Designing a minibinder against 5-formyltetrahydrofolate cyclo-ligase

How can a small protein hold a surface that mixes oily side chains, charges and exposed backbone? That is the problem at this site on a Microgenomates group 5-formyltetrahydrofolate cyclo-ligase, where leucines and a proline lie among charged residues on two helices and their connecting loop.

Target: MIKSDKSKLRKIFQKRRLLLTPAEIRQMNRNICKRILSLESISDKKIAACYLAINNEPDIKTVIDQLIKNKKTVAVCAFFKKLNEYKLVKLSNLENLKIGPYQIPQPSTLTLIDPKDIDLAFIPGLAFSEDGLRLGYGKGVYDRLLTNTKALKFGVCFDFQIIDNFSSESHDLRVDFIITERRIIKTQNI

Starting 64-residue binder: HVLTYEEEEVRHAVEVVKKFYQQGIGNTPEGDRLRRELKEAAGKDPKRARELFEEYKRLILASD

Here is the predicted structure of the unmutated complex.
Amino acid sequence: MIKSDKSKLRKIFQKRRLLLTPAEIRQMNRNICKRILSLESISDKKIAACYLAINNEPDIKTVIDQLIKNKKTVAVCAFFKKLNEYKLVKLSNLENLKIGPYQIPQPSTLTLIDPKDIDLAFIPGLAFSEDGLRLGYGKGVYDRLLTNTKALKFGVCFDFQIIDNFSSESHDLRVDFIITERRIIKTQNI
Amino acid sequence: HVLTYEEEEVRHAVEVVKKFYQQGIGNTPEGDRLRRELKEAAGKDPKRARELFEEYKRLILASD
């Protein structure tokens, strides 16, 4: 039941994401980045976990650039082939990236960041609930990497990906806020 | 060659309707007609192709 419901929801939202035109995506990305950059509550955070967008995820490169410009440490997921798993690594700039598994860009140089040091996180997902639950793409990478952090966690999605009613039993990772192109939602997790 | 915004929009539309056809999405008489008209317009009338894609999008979203 729960597994079947998640699979159906993933198909629905992936279909809706494919219908977003390049112009719609650019405008929605600008709006999301503007909302993130307007947040004063994150100004004292030093080490941010971010993502490099794929599959029409909201593109937050402008936020990443500004965090680096402000001398903050940015961490992203990178695949370690010997370990067959993802870990967090430092992202020093948006150049010299290579493509890892699942078409996820990653830094060419892999400098580990301890997840316990993360104090801020921007996390993608297929869907979010207003109470902070996250539906991922089924690989559990962010759930595993960020479950044990004290970070202030922001879910980042397009507004149509917010769902009021899905099961809460399937995920360990909850987010404190959700940012869309239209609003910022404070969840019950904070 | 760098695509113009218009060329990018049309290429996106063609790729989406092709993908949805292969997945069985929108394979109704109306969806099939819009897909055929869009493909015909794509190389000849980019404005028409984009208009057809907006109509196609409305059709697909209405079936949710």
């Amino acid at each position: 039941m729960i597994k079947s419901d998640k699979s159906k929801l993933r198909k629905i939202f992936q279909k809706r994401r494919l219908l977003l035109t390049p112009a719609e995506i650019r405008q929605m990305n600008r709006n999301i980045c503007k909302r993130i950059l307007s947040l004063e509550s994150i100004s004292d955070k030093k080490i941010a976990a971010c993502y490099l967008a794929i599959n029409n995820e909201p593109d937050i490169k402008t936020v990443i650039d500004q965090l680096i410009k402000n001398k903050k440490t940015v961490a992203v997921c990178a695949f370690f082939k010997k370990l067959n798993e993802y870990k967090l690594v430092k992202l020093s700039n948006l150049e010299n990236l290579k493509i890892g598994p699942y078409q996820i860009p990653q830094p060419s140089t892999l400098t580990l960041i301890d997840p316990k040091d993360i104090d801020l996180a921007f996390i993608p997902g297929l869907a979010f609930s207003e109470d902070g639950l996250r539906l991922g793409y089924g690989k559990g990478v962010y759930d595993r990497l960020l479950t044990n952090t004290k970070a202030l966690k922001f879910g980042v999605c397009f507004d149509f990906q917010i769902i009021d009613n899905f099961s809460s039993e399937s995920h360990d990772l909850r987010v404190d806020f959700i940012i869309t192109e239209r609003r910022i939602i404070k969840t019950q997790n904070i | 060659h760098v695509l113009t915004y218009e060329e990018e929009e049309v290429r996106h539309a063609v790729e989406v309707v092709k993908k949805f056809y292969q997945q069985g999405i929108g394979n109704t008489p109306e969806g099939d007609r819009l897909r055929r008209e869009l493909k015909e317009a794509a190389g000849k009338d980019p404005k028409r192709a984009r208009e057809l894609f907006e109509e196609y999008k409305r059709l697909i979203l209405a079936s949710d």

Every structure and outcome here is a computed prediction, with no laboratory measurement behind it. Each round makes swaps in the binder and compares the result with the parent sequence, the best design so far. Paired swaps share credit or blame.

1. Problem: Val16 on helix 1 grazes target Leu18 and Leu19. Lys57 on helix 3 lies against target Leu19, hydrogen-bonds to its backbone and forms a salt bridge with target Glu24. What follows from Val16Leu with Lys57Leu?

Solution: The calculation strongly disfavors the pair and gives no reliable pose. Leucine cannot supply lysine's polar bonds, a plausible cost. The parent sequence stays.

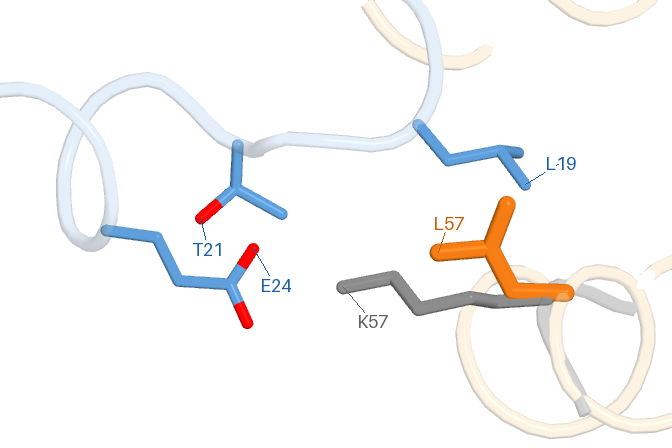
Lys57Leu, overlaid on the parent's pose near target Leu19, Thr21 and Glu24, with the old side chain gray, the new orange and target residues blue. In every panel, a dashed line is a polar contact in that particular model; the text follows the consensus of the predictions, so the two can differ.

2. Problem: Ile60 on helix 3 rests against target Lys15 and Leu19. How does Ile60Trp fare alongside Val16Asn?

Solution: It ranks far worse, with no dependable placement. Tryptophan may crowd the interface, while asparagine puts a polar group beside target leucines.

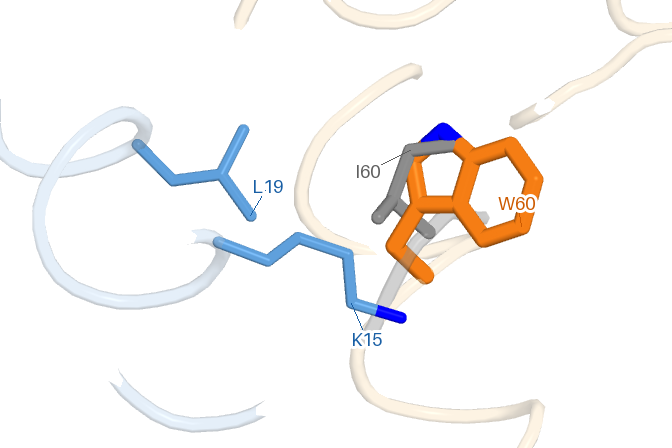
Ile60Trp, overlaid on the parent's pose near target Lys15 and Leu19.

3. Problem: On helix 3, Glu54 skims target Thr21, and Leu61 contacts target Arg16 and Leu19. What do Glu54Gln and Leu61Asp do?

Solution: The variant is predicted to bind more weakly. Gln54 remains peripheral, and Asp61 only brushes target Leu19. Lost nonpolar packing probably outweighs a new contact between binder His12 and target Leu18.

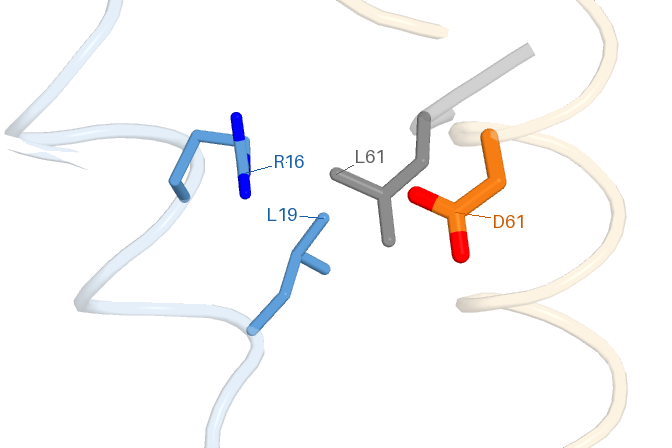
Leu61Asp with target Arg16 and Leu19.

4. Problem: Phe20 on helix 1 covers target Lys15, Leu18 and Leu19, sharing partners with binder Ile60. What about Phe20Tyr with Ile60Tyr?

Solution: The ranking is much worse and the pose uncertain. This patch may have little room for added bulk or buried hydroxyls.

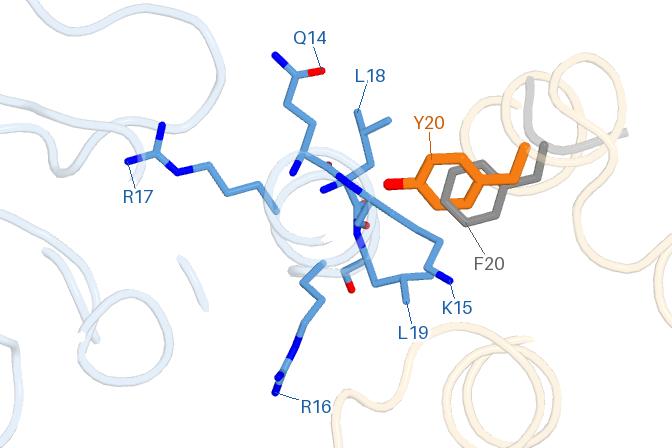
Phe20Tyr, overlaid on the parent's pose near target Lys15, Leu18 and Leu19.

5. Problem: His12 on helix 1 hydrogen-bonds to the backbone of target Leu18 and Leu20 and leans on target Pro22. How does His12Val fare with Leu61Met, at the position facing target Arg16 and Leu19?

Solution: Both swaps are dropped, being heavily disfavored by the calculation. No convincing complex emerges, perhaps because valine's side chain cannot hydrogen-bond.

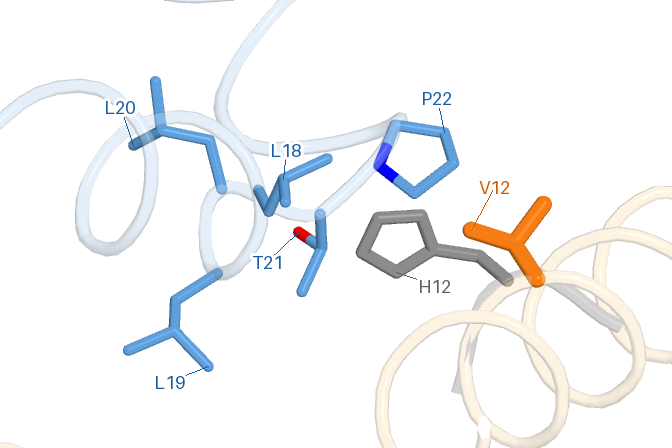
His12Val, overlaid on the parent's pose near target Leu18, Leu20 and Pro22.

6. Problem: Lys19 on helix 1 hardly reaches target Leu18, while the binder's loop residue Ile25 meets target Lys15. What comes of Lys19Arg and Ile25Val?

Solution: The pair ranks worse. Arg19 now packs against target Leu18, but the shorter Val25 nearly loses target Lys15, and the gain apparently fails to compensate.

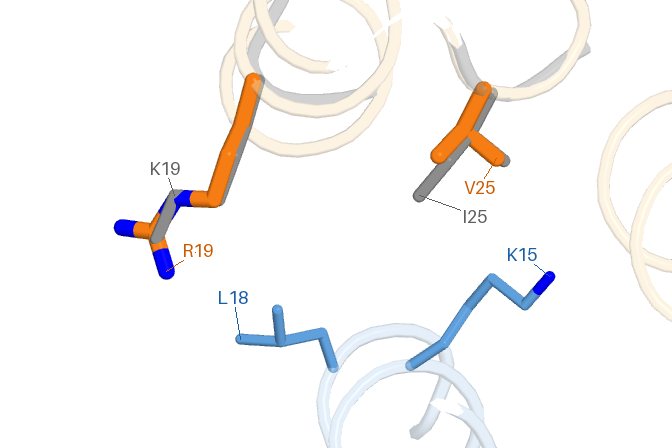
Lys19Arg and Ile25Val with target Lys15 and Leu18.

7. Problem: Val16 borders target Leu18 and Leu19, and Ile25 contacts target Lys15. How does Val16Leu fare with Ile25Pro?

Solution: Predicted binding is far weaker, with no trustworthy pose. Proline may distort the loop. Every replacement of Val16 has also accompanied a large decline, suggesting that it matters despite its light contact.

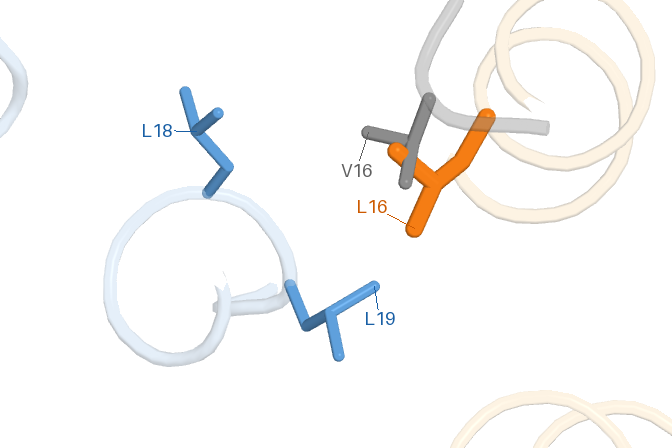
Val16Leu with target Leu18 and Leu19.

8. Problem: Phe20 and Leu61 both press on target Leu19. What happens with Phe20Lys and Leu61Val?

Solution: This ranks far worse, and the binder's position is unresolved. Lysine would replace a ring with positive charge near target Lys15, and valine shortens the reach from helix 3. Either could loosen the packing.

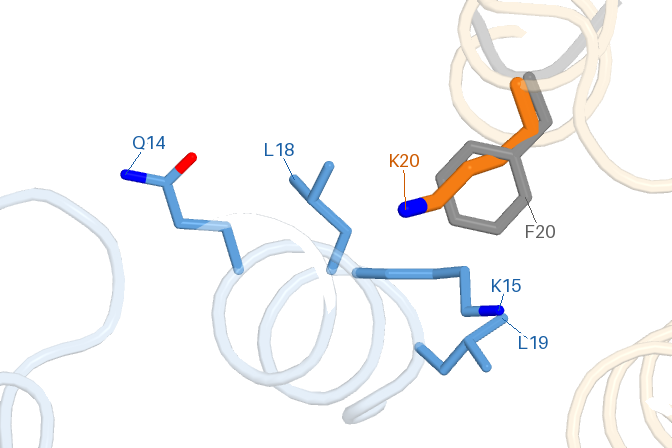
Phe20Lys, overlaid on the parent's pose near target Lys15, Leu18 and Leu19.

9. Problem: Glu8 on helix 1 touches target Pro22 and pairs with target Arg26. Phe53 on helix 3 lies against target Leu19 and Thr21. What do Glu8Gln and Phe53Leu bring?

Solution: The calculation disfavors them sharply, leaving the pose in doubt. Losing a salt bridge and an aromatic face could each contribute.

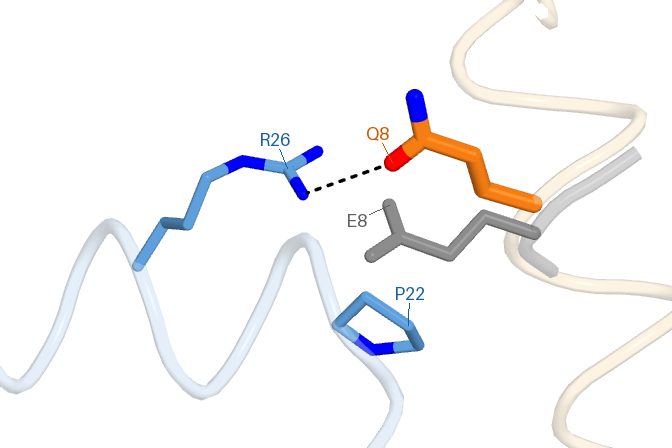
Glu8Gln with target Pro22 and Arg26.

10. Problem: Glu8 reaches target Arg26, and Ile60 sits against target Lys15 and Leu19. What results from Glu8Asp with Ile60Asn?

Solution: The design ranks much worse. Asp8 scarcely reaches target Pro22 or Arg26, suggesting that length matters as well as charge. Position 60 trades its packing for a backbone hydrogen bond with target Lys15, and binder Lys57 loses its bond to the target backbone.

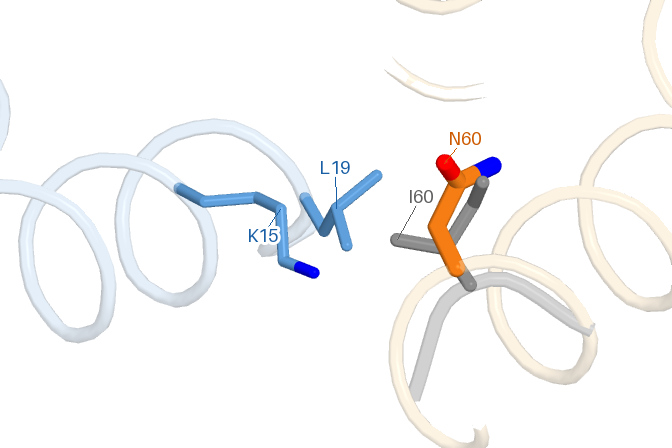
Ile60Asn with target Lys15 and Leu19.

11. Problem: His12 bonds to the target backbone, and Lys19 grazes target Leu18. How do His12Ile and Lys19Ile fare?

Solution: Far weaker binding is predicted, without a credible pose. As in round 5, nonpolar bulk seems a poor substitute for histidine's hydrogen bonds.

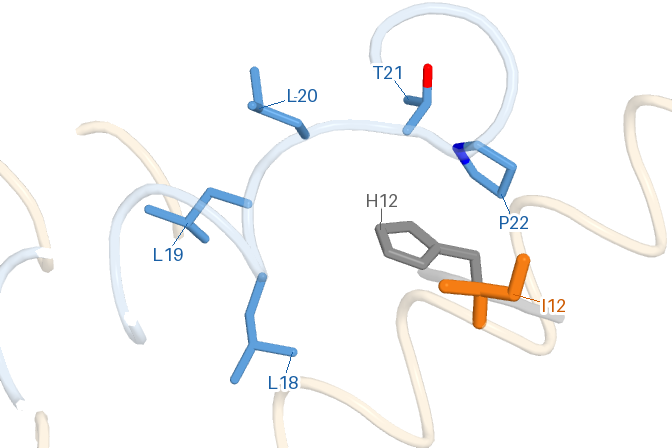
His12Ile with target Leu18, Leu20 and Pro22.

12. Problem: Tyr5 on helix 1 rests on target Arg26, and Phe53 on target Leu19 and Thr21. What follows from Tyr5Arg with Phe53Tyr?

Solution: The calculation favors the pair, which becomes the parent sequence. Tyr53 keeps the ring's contacts and hydrogen-bonds to the backbone of target Leu19, while binder Lys57 gives up its bond there. Arg5 lies against target Arg26 despite their like charges. Tyrosine may be the better backbone partner, but the contacts do not settle the cause.

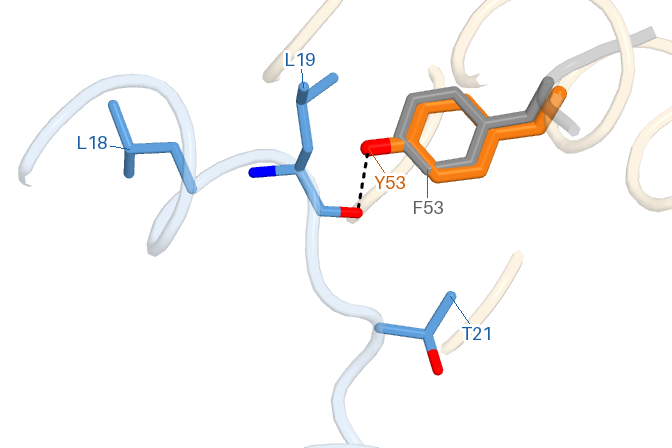
Phe53Tyr with target Leu18, Leu19 and Thr21.

13. Problem: Lys19 skims target Leu18, and the binder's terminal Asp64 forms a salt bridge with target Lys15. What do Lys19Tyr and Asp64Leu do?

Solution: This variant is predicted to bind more tightly and takes over as the parent sequence. Tyr19 packs against target Leu18, and Leu64 against target Lys15. Binder Glu9 gains a hydrogen bond to target Thr21 and packing around target Pro22 and Ala23. Binder Phe20, Ile60 and Leu61 release target Leu18, Lys15 and Arg16, respectively. The added nonpolar cover may be worth more than a terminal salt bridge.

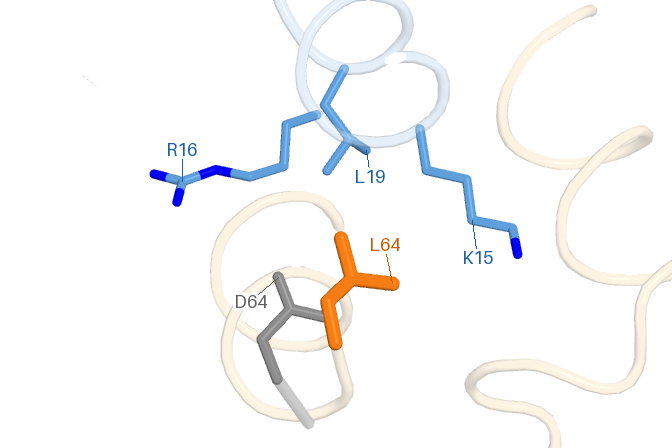
Asp64Leu with target Lys15, Arg16 and Leu19.

14. Problem: Glu9 on helix 1 hydrogen-bonds to target Thr21 and the Ala23 backbone, touches target Pro22 and pairs with target Arg26. Ile60 contacts target Leu19. What about Glu9Tyr with Ile60Tyr?

Solution: The pair ranks far worse and yields no reliable complex. Tyrosine probably cannot reproduce the carboxylate's network, and Ile60Tyr also figured in round 4's decline.

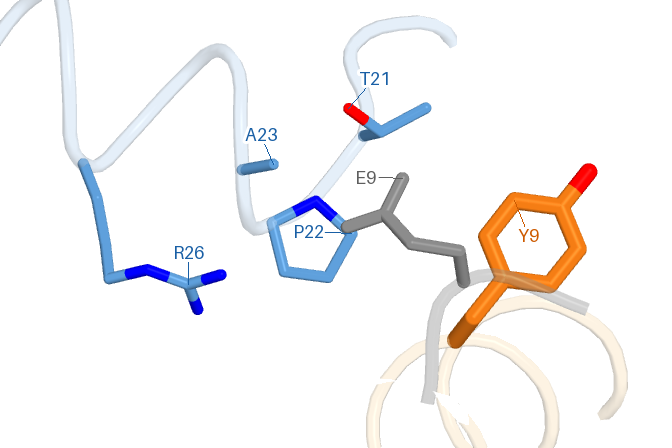
Glu9Tyr with target Thr21, Pro22, Ala23 and Arg26.

15. Problem: Glu9 holds that polar network, and Ile25 meets target Lys15. How do Glu9Leu and Ile25Val fare?

Solution: They are disfavored by the calculation. Leu9 makes no lasting contact, Val25 only grazes target Lys15, and binder Arg5 leaves target Arg26. Binder His12, Phe20 and Leu61 pick up target Leu20, Leu18 and Arg16, respectively, apparently too little to offset those losses.

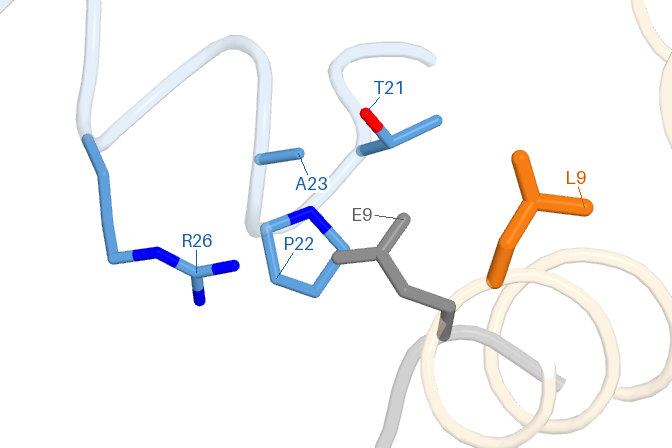
Glu9Leu with target Thr21, Pro22, Ala23 and Arg26.

16. Problem: Glu8 engages target Pro22 and Arg26, while Tyr19 rests on target Leu18. What comes of Glu8Tyr and Tyr19Trp?

Solution: The ranking is much worse, with no settled pose. The salt bridge is forfeited, and tryptophan may fit less well than tyrosine.

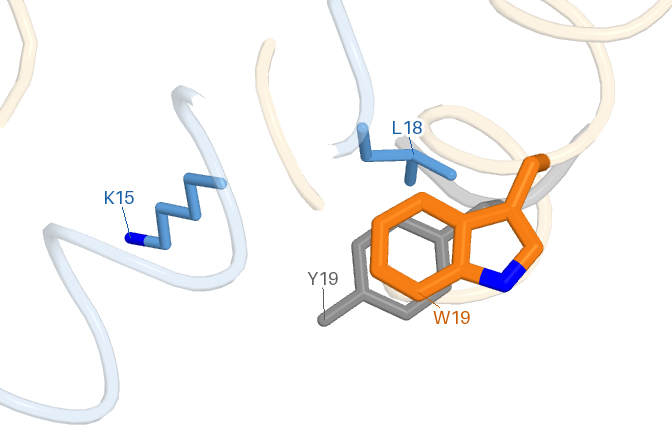
Tyr19Trp with target Lys15 and Leu18.

17. Problem: Glu9 pairs with target Arg26, and Ile25 lies against target Lys15. What follows from Glu9Lys with Ile25Met?

Solution: Predicted binding is much weaker and the placement uncertain. Reversing the charge likely breaks the glutamate's network, and methionine's share is unknown. The parent sequence stays.

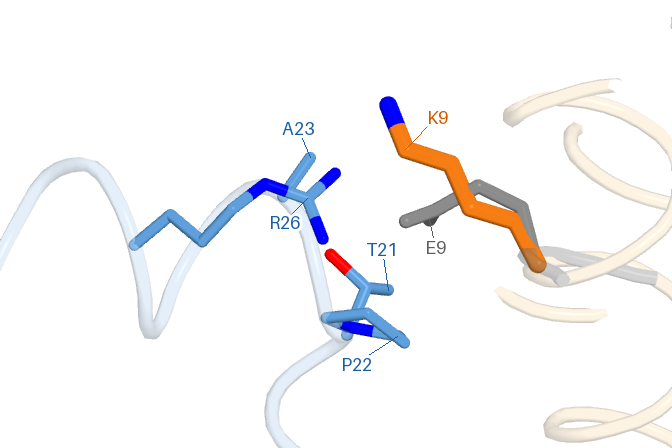
Glu9Lys, overlaid on the parent's pose near target Thr21, Ala23 and Arg26.

The best design comes from round 13 and carries Tyr5Arg, Lys19Tyr, Phe53Tyr and Asp64Leu. It ranks far better than the start, with a confidently predicted interface.

Final binder: HVLTREEEEVRHAVEVVKYFYQQGIGNTPEGDRLRRELKEAAGKDPKRARELYEEYKRLILASL

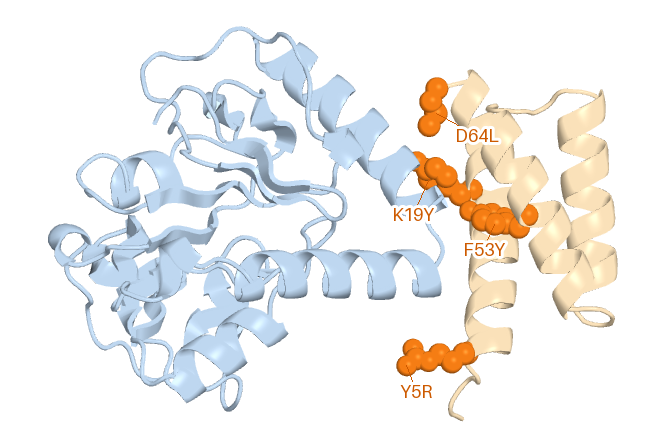
The final complex, with the target pale blue, the binder pale orange and side chains that differ from the start as orange spheres.

What does this target want? Around target Thr21 to Arg26, the predictions favor full-length glutamates at binder positions 8 and 9. Along the target's Leu18 to Leu20 backbone, they favor hydrogen-bonding rings, binder His12 and Tyr53. Binder Lys57 adds a salt bridge with target Glu24.

Elsewhere they favor fitted, largely nonpolar cover: binder Tyr19 on target Leu18, binder Phe20, Ile60 and Leu61 around target Leu19, and binder Phe20, Ile25 and Leu64 along target Lys15, with Val16 retained nearby. Binder Arg5 is tolerated beside target Arg26, though its own value is unknown.

The predictions argue against removing or shortening the two glutamates, making position 12 nonpolar, trimming Ile25 or Leu61, and putting bulky or polar side chains at position 60. Because all swaps come in pairs, each single-position preference remains an inference.